# Fitting a minibinder to an anti-sigma factor from Orenia

A tyrosine stands on one helix of the target, with lysines to one side and a leucine, an arginine and glutamates to the other. The target is an anti-sigma regulatory factor (a Ser/Thr protein kinase) from Orenia, and its partner here is a 68-residue minibinder. Every structure and binding outcome below is computed, and none has been measured.

Target sequence: MTSLKLPATMKNLDSMISYVLDKAKKFNLCDKKLLYKLRLVCEEVLVNIINYAYQDLNEVGYVEIACDIDTKDKKITLKFIDEGIAFNMLDYEDPDLTLPLSERKAGGLGIYIIKTIMDKIEYHREDGKNTLILIKSIANFIE

Starting binder: DDDDAGLTEEERRRKAPEVLPFVLSFLEPFLAIPDGGDDDDEETAALMRDENPERFFAGRRLLRRLQQ

Modelled complex:
Amino acid sequence: MTSLKLPATMKNLDSMISYVLDKAKKFNLCDKKLLYKLRLVCEEVLVNIINYAYQDLNEVGYVEIACDIDTKDKKITLKFIDEGIAFNMLDYEDPDLTLPLSERKAGGLGIYIIKTIMDKIEYHREDGKNTLILIKSIANFIE
Amino acid sequence: DDDDAGLTEEERRRKAPEVLPFVLSFLEPFLAIPDGGDDDDEETAALMRDENPERFFAGRRLLRRLQQ
Repeated sequence: MTSLKLPATMKNLDSMISYVLDKAKKFNLCDKKLLYKLRLVCEEVLVNIINYAYQDLNEVGYVEIACDIDTKDKKITLKFIDEGIAFNMLDYEDPDLTLPLSERKAGGLGIYIIKTIMDKIEYHREDGKNTLILIKSIANFIE
Repeated sequence: DDDDAGLTEEERRRKAPEVLPFVLSFLEPFLAIPDGGDDDDEETAALMRDENPERFFAGRRLLRRLQQ
């Protein structure tokens, strides 16, 4: 599985997102709505890693991204690896969407977005690494 | 070098009341769009016009900065 590893900085955010989107396009996943959903998921995951994974560490932090497109099983798999502090996004609660739009907080939107777009979410913490695995069916976009 | 990098604190404060409502108003209908489908209805097509998604992503990035 090929991957991209870059310093976890906002300067590198667009390059990391483009890595995923370009790979999807290479497999003819060119639906505009799908690409924006994938971009949105990537932004939410990566910005969390950039902002929080390394905040208490005195070293250069990296994030590794893998994107696997399986046309036989009709799935896209995104894998994000960092060596920051332990963080499992699945422990967070969804935002309260019953509030009027003007009263809703932006906090918790990232996890809600990821859970709404992706079909399966796995988190692992091993050997000082966080690994987040996100799986989405692409059956509706391919034959 | 992006839009957020050029904003003064006064400009951020002025934009803050409009950013969250716009971000949420785009997000909810966008997440409701079903996967696949051959044609978009009029509401989906209007939502996805070229400028709206880019405005959403810029607004979402600005919103994160305002929360720091």

The binder's first helix faces target residues including L40 and I113. A loop then passes target K33 and K37, a second helix reaches the tyrosine, Y36, and a third runs from Y36 toward E43 and E44. Each trial makes one or more swaps in the template, the best binder so far.

## Trial 1: L31A and P53M

Together, L31A and P53M are predicted to weaken binding. Binder L31, in the first helix, lies against target Y112, T116 and I117, whereas alanine reaches only T116. In the third helix, methionine keeps the proline's contact with target Y36. The lost nonpolar packing is a plausible cause, though polar links to target Y36 and D14 also disappear. The starting binder remains the template.

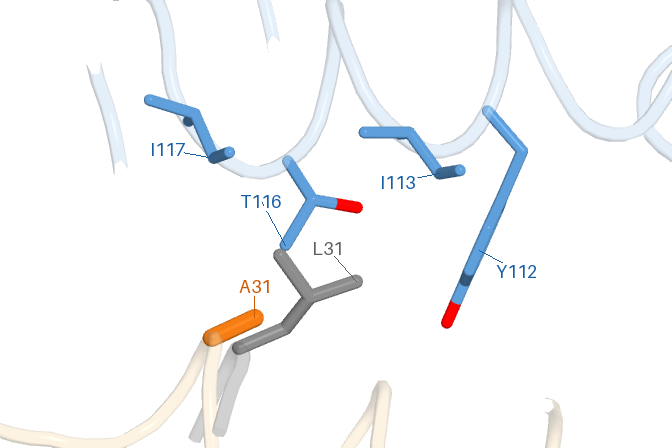
L31A beside target Y112, I113, T116 and I117, with the old side chain gray, the new one orange and target residues blue. Only one of the repeated predictions is pictured each time, with dashes for its possible hydrogen bonds; some don't hold up in repeat predictions, and the text doesn't count them.

## Trial 2: F57D

Computed binding drops sharply with F57D. The binder's phenylalanine projects from the third helix onto target Y36, R39, L40 and E43. Aspartate removes that broad nonpolar surface and would put a negative charge near E43, and either could hurt. The variant has no reliable predicted placement, and F57 stays.

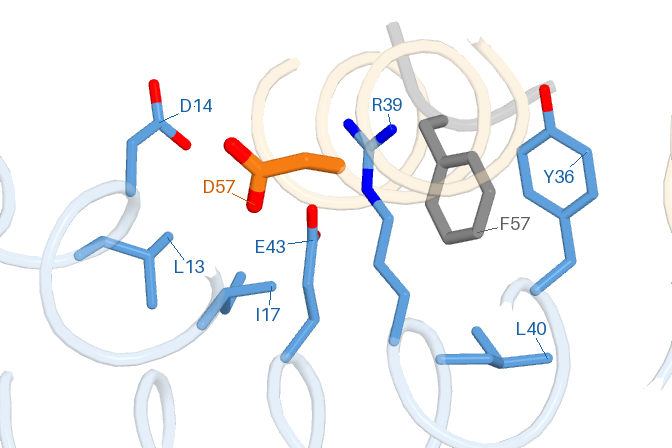
F57D laid onto the earlier design's pose, near target Y36, R39, L40 and E43.

## Trial 3: L27S and R64K

The pair L27S and R64K ranks far lower and is dropped. In the template, binder L27 rests on target I113, while binder R64 forms salt bridges with target E43 and E44 and touches V47. Serine gives up hydrophobic bulk, and lysine keeps the charge but offers fewer hydrogen-bonding groups. With no dependable model of the complex, the blame cannot be divided.

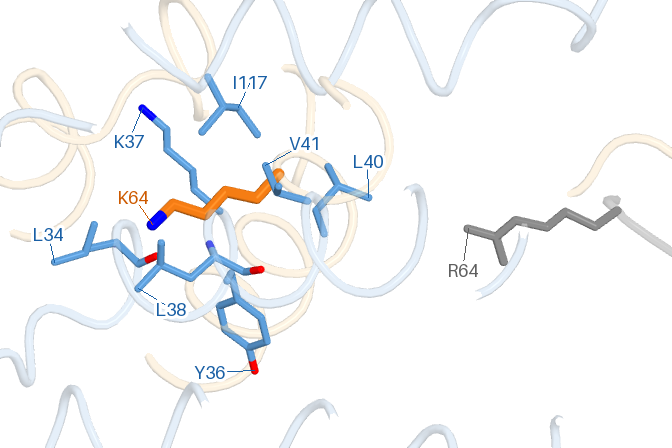
R64K laid onto the earlier design's pose, with target Y36, K37, L40 and I117 among the residues drawn.

## Trial 4: G37A and T44I

The calculation favors G37A with T44I. Binder position 37, in the loop, previously had no stable contact and now hydrogen-bonds through the backbone to target K33. In the second helix, threonine grazed K33 and isoleucine has no lasting contact. Binder R60 also gains packing on target L109. Alanine may stiffen the loop and isoleucine may steady the helix, but neither is tested alone. Both enter the template.

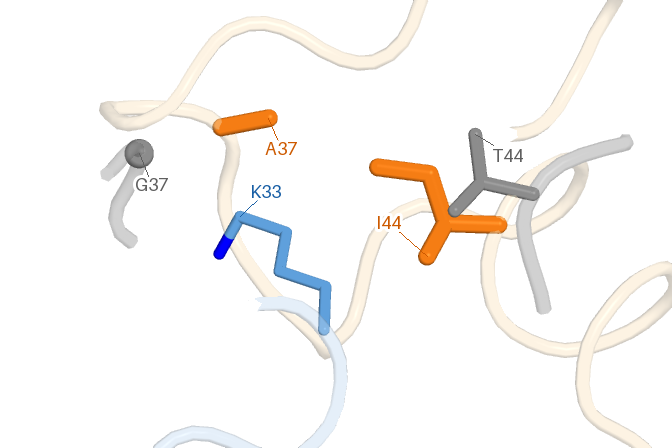
G37A and T44I, shown with target K33.

## Trial 5: L27Q and L31Y

Combining L27Q and L31Y is predicted to weaken binding greatly. These binder leucines cover the target surface formed by Y112, I113, T116 and I117. Glutamine brings a polar amide to this largely nonpolar patch, and tyrosine may be too bulky for it. The variant cannot be placed with confidence, so both explanations are tentative. The leucines stay.

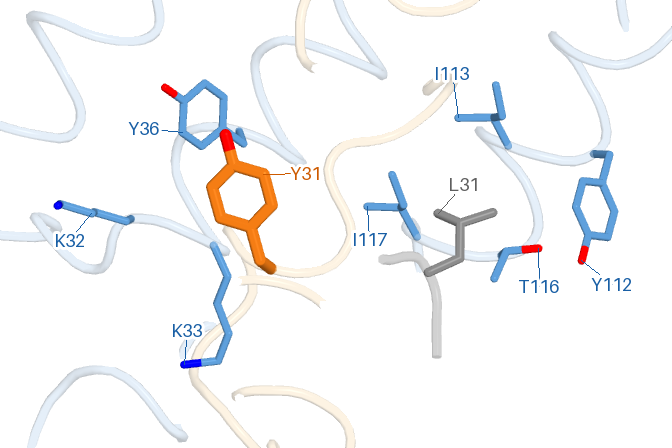
L31Y laid onto the earlier design's pose, near target Y112, I113, T116 and I117.

## Trial 6: L20A, F56I, R60Y and L63Q

With L20A, F56I, R60Y and L63Q, computed binding falls steeply, and no trustworthy pose emerges. In the template, binder F56 sits on target L40, and binder R60 pairs with target E44 while leaning on L109. Isoleucine would reshape the first contact, and tyrosine cannot form the salt bridge. Binder L20 and L63 have little or no target contact, though they might support the fold. None of the swaps is kept.

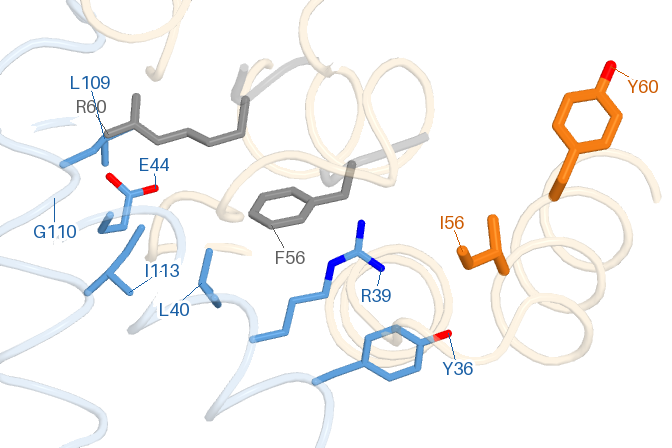
R60Y and F56I laid onto the earlier design's pose, near target L40, E44 and L109.

## Trial 7: A37E, E54Y, R60Q and L63F

The set A37E, E54Y, R60Q and L63F is strongly disfavored by the calculation. It removes the charges that pair binder E54 with target R39 and binder R60 with target E44. It also adds acid to an already acidic loop and enlarges the side chain at 63. The binder's placement becomes uncertain, leaving no single cause evident, and the template stands.

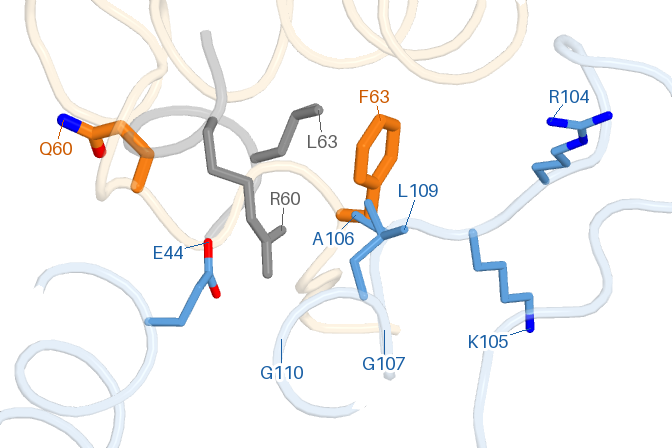
R60Q and L63F laid onto the earlier design's pose, near target E44, R104, A106 and L109.

## Trial 8: A37G and E42A

Making A37G and E42A leaves computed binding about level. Glycine keeps the backbone hydrogen bond to target K33, so that bond does not require alanine. Binder position 42, in the second helix, makes no consistent target contact with either side chain. The template retains A37 and E42.

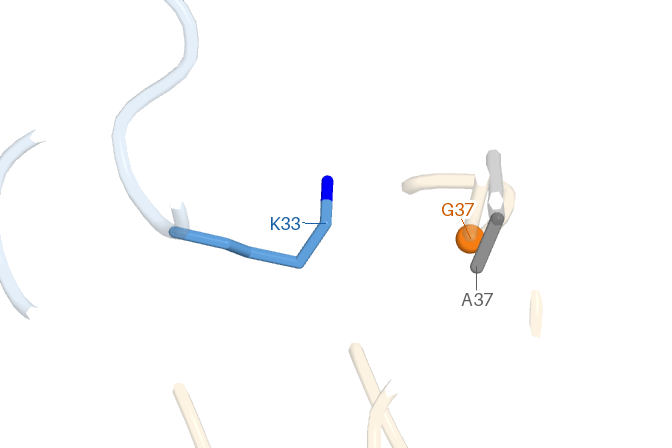
A37G, shown with target K33.

## Trial 9: P53V

On its own, P53V is predicted to strengthen binding. Valine lies against target Y36 as proline did, and it restores a backbone NH near the start of the binder's third helix. Binder M48 regains target K33, while binder D35 loses its salt bridge to K37 and binder F57 loses Y36. A better local fit is possible, but these mixed changes do not clearly explain the gain. V53 is carried forward.

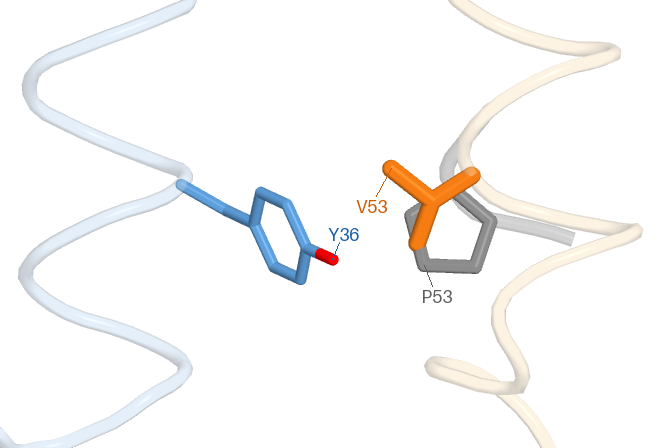
P53V beside target Y36.

## Trial 10: L20Q

L20Q makes little difference to predicted binding. Glutamine touches target L101 just as leucine does, which suggests that this spot on the binder's first helix does not need a fully hydrophobic side chain. The template is unchanged.

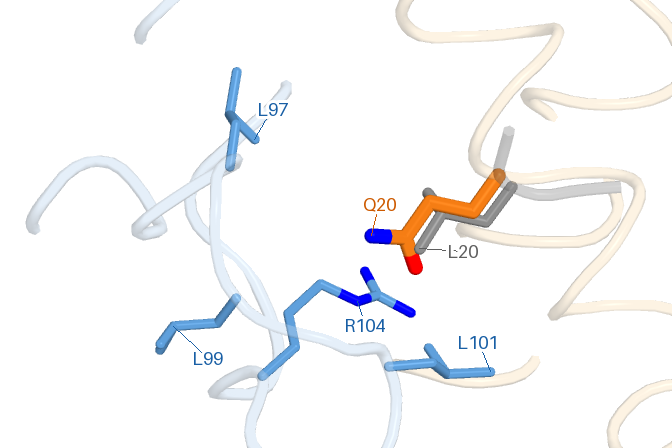
L20Q near target L97, L99, L101 and R104.

## Trial 11: I33A, P34S, V53I and R60L

A variant carrying I33A, P34S, V53I and R60L ranks much lower. Leucine at binder position 60 loses the salt bridge to target E44 and the packing on L109, and only skims L40 and E44. In the binder's loop, A33 keeps the backbone bond to target K37 but no longer packs against K33. Binder S34 gains a backbone bond to K33 as positions 35 and 37 lose theirs, and binder I53 still meets target Y36.

Every variant lacking R60 has fared badly, making it a suspect, though each carries other swaps too. This set is discarded.

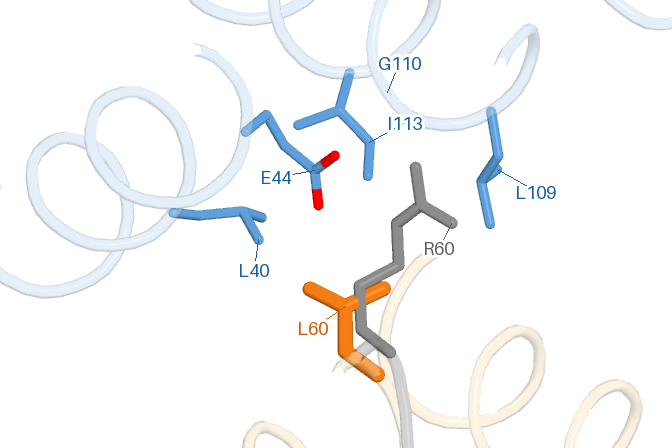
R60L near target L40, E44, L109 and I113.

## Trial 12: F57Y

Computed binding goes down with F57Y. The binder's ring still lies on target R39, L40 and E43, and the new hydroxyl allows a hydrogen bond to the backbone of target Y36. The contacts alone do not account for the decline. One possibility is that stripping water from the hydroxyl costs more than the bond returns. Phenylalanine is retained.

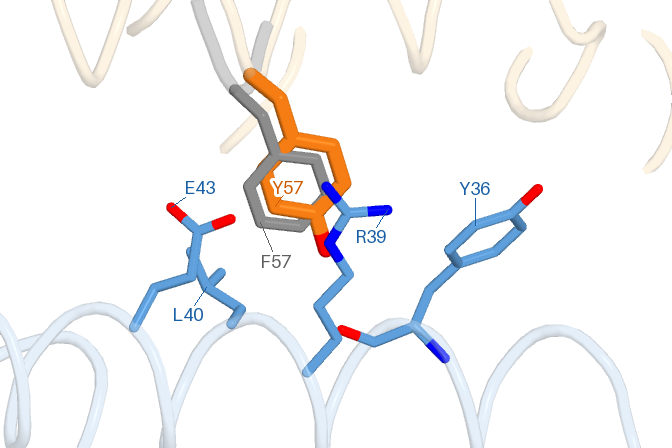
F57Y among target Y36, R39, L40 and E43.

## Trial 13: P17A, L20Q, R49E and D50E

Taken together, P17A, L20Q, R49E and D50E rank higher. Binder positions 17 and 49 have no persistent target contact before or after. Binder Q20 leaves target L101 and brushes R104, binder E50 grazes target Y36, and binder D35 recovers its salt bridge with target K37.

The benefit may be indirect: alanine suits a helix better than proline, and R49E adds negative charge that could complement the target's lysines. No swap can claim the credit, and L20Q alone was neutral. All four join the template.

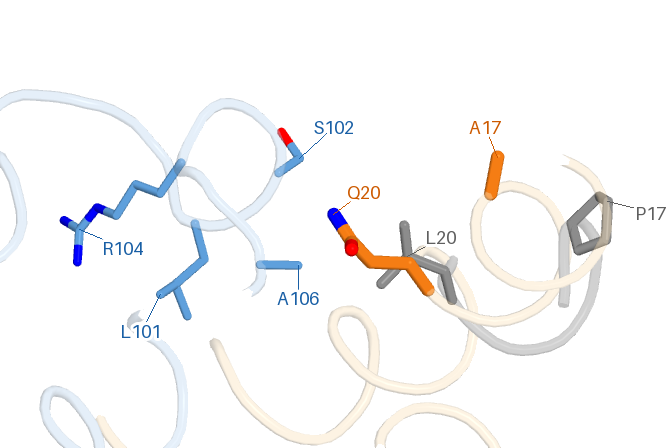
L20Q and P17A, shown with target L101, S102, R104 and A106.

## Trial 14: D35R

D35R is predicted to weaken binding severely. The aspartate in the binder's loop forms salt bridges with target K37 and K136, bonds through the backbone to K33, and touches N140 and F141. Arginine keeps N140 and finds a salt bridge with target D119, but loses the rest and sets a positive charge beside K136. Repulsion and a poorer fit probably outweigh the new pairing, and D35 stays.

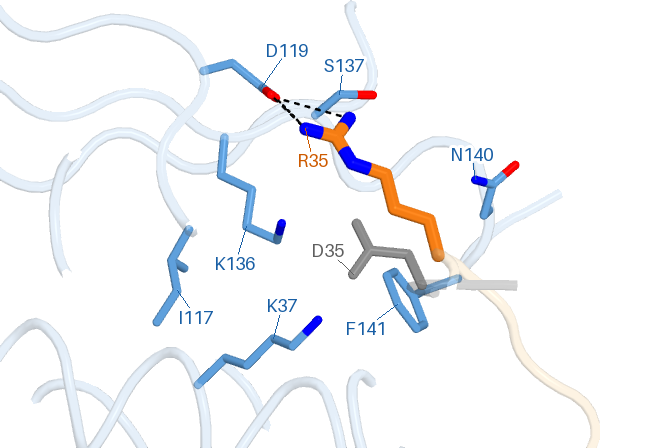
D35R among target K37, D119, K136, N140 and F141.

## Trial 15: L31A

L31A by itself sends computed binding far down. As in trial 1, the binder's alanine touches target T116 but falls short of Y112 and I117. Binder F30 also loses target K37, and binder D35 loses its backbone bond to target K33. This isolated swap suggests that leucine both fills the patch and helps seat its neighbors, so it remains in the template.

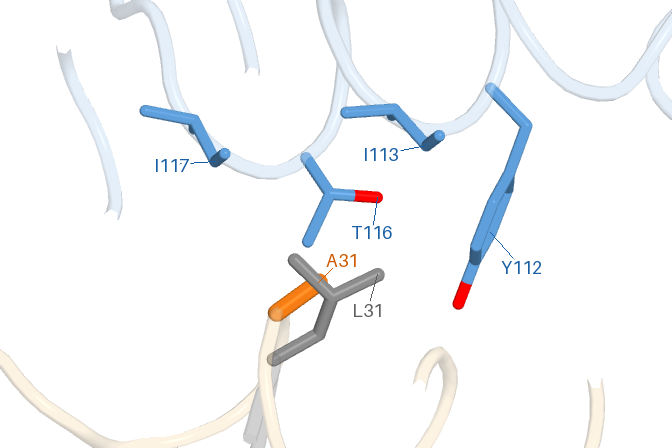
L31A beside target Y112, I113, T116 and I117.

## Trial 16: D39N, E50L, F57L and Q67W

The calculation disfavors the combination of D39N, E50L, F57L and Q67W. In the binder's loop, N39 avoids the aspartate's repulsion with target D31 and hydrogen-bonds to D31 and K33, but gives up the salt bridge to K33. Binder L57 only brushes target R39, L40 and E43, which phenylalanine covered, and binder R61 loses its pairing with target D14. Positions 50 and 67 have marginal contact at most. Losing the ring is a plausible cause, although it is not isolated here. The template is kept.

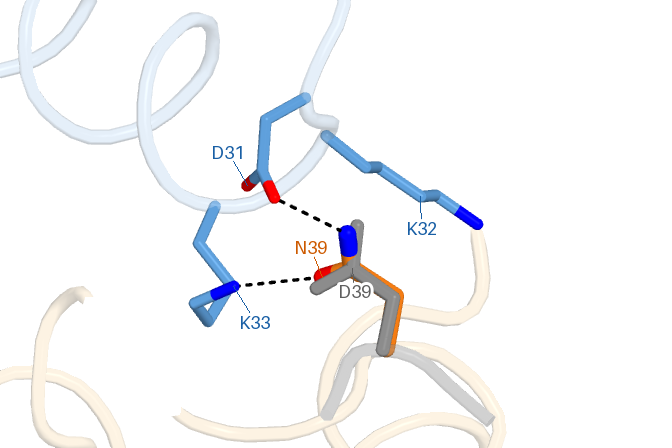
D39N near target D31, K32 and K33.

## Trial 17: D35N and R64H

Predicted binding holds roughly steady with D35N and R64H. Binder N35 hydrogen-bonds to target K136 and still touches N140 and F141. Binder H64 hydrogen-bonds to target E44 and stays against V47. Salt bridges give way to hydrogen bonds at both sites, suggesting that a suitable polar group can stand in for a full charge. Neither swap is adopted.

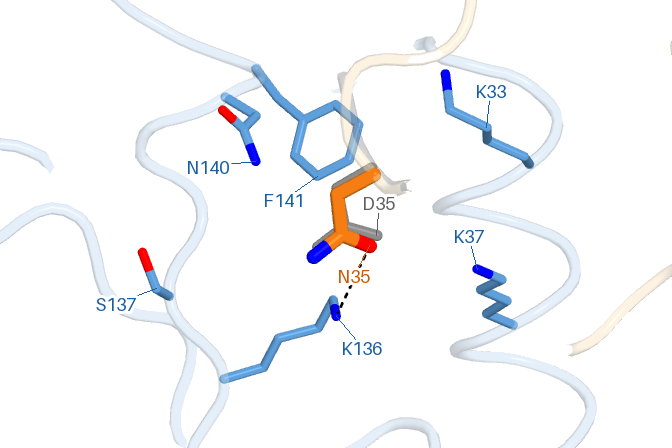
D35N among target K33, K37, K136, N140 and F141.

## Trial 18: I33V and R61Y

With I33V and R61Y, the design ranks lower. Binder V33 preserves the isoleucine's packing on target K33 and its backbone bond to K37. In the third helix, tyrosine escapes the arginine's repulsion with target R39, but trades salt bridges to target D14 and E43 for contact with M10. That trade is the likelier cause, although contacts with target L109, K32 and K33 also shift. Both swaps are left out.

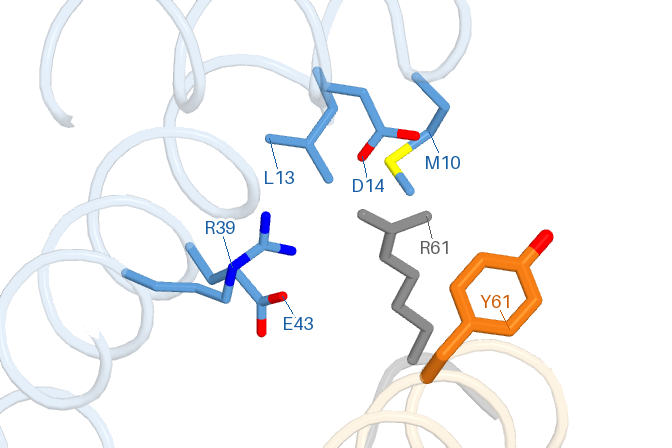
R61Y near target M10, D14, R39 and E43.

## The final design

The best binder is the template from trial 13, carrying P17A, L20Q, G37A, T44I, R49E, D50E and P53V. It ranks far above the start, and its interface is predicted with confidence.

Final binder: DDDDAGLTEEERRRKAAEVQPFVLSFLEPFLAIPDGADDDDEEIAALMEEENVERFFAGRRLLRRLQQ

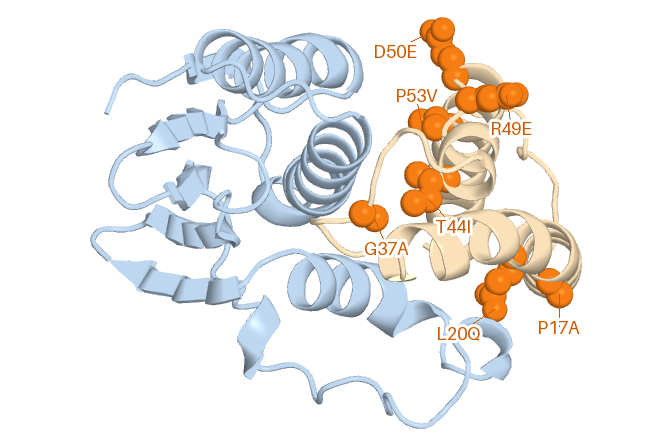
The final complex, with the target pale blue, the binder pale orange and side chains that differ from the start as orange spheres.

## What this target wants from a binder

The predictions favor nonpolar side chains across the target's helices. The clearest cases, backed by single swaps, are binder L31 on target Y112, T116 and I117, and binder F57 on target R39, L40 and E43. Avoid shrinking the leucine, or replacing the phenylalanine with aspartate or even tyrosine. Against target Y36, valine is favored over proline at binder position 53. Binder L27 and F56 also look worth keeping, though they were changed only in combination, while L24, F30 and M48 add packing that was never tested.

Around this core, the calculation prefers polar groups that complement the target. Binder position 35 suits aspartate and appears to accept asparagine, but arginine beside target K136 is strongly disfavored. Binder R60 and R61 meet target E44, E43 and D14, and every combination removing either arginine ranks lower, while position 64 seems to tolerate histidine. The loop's backbone bonds to target K33 and K37 are a further part of the modelled interface.

The predicted gains come from swaps at the margins that leave this core in place. A new hydrogen bond or salt bridge is not enough by itself to raise computed binding.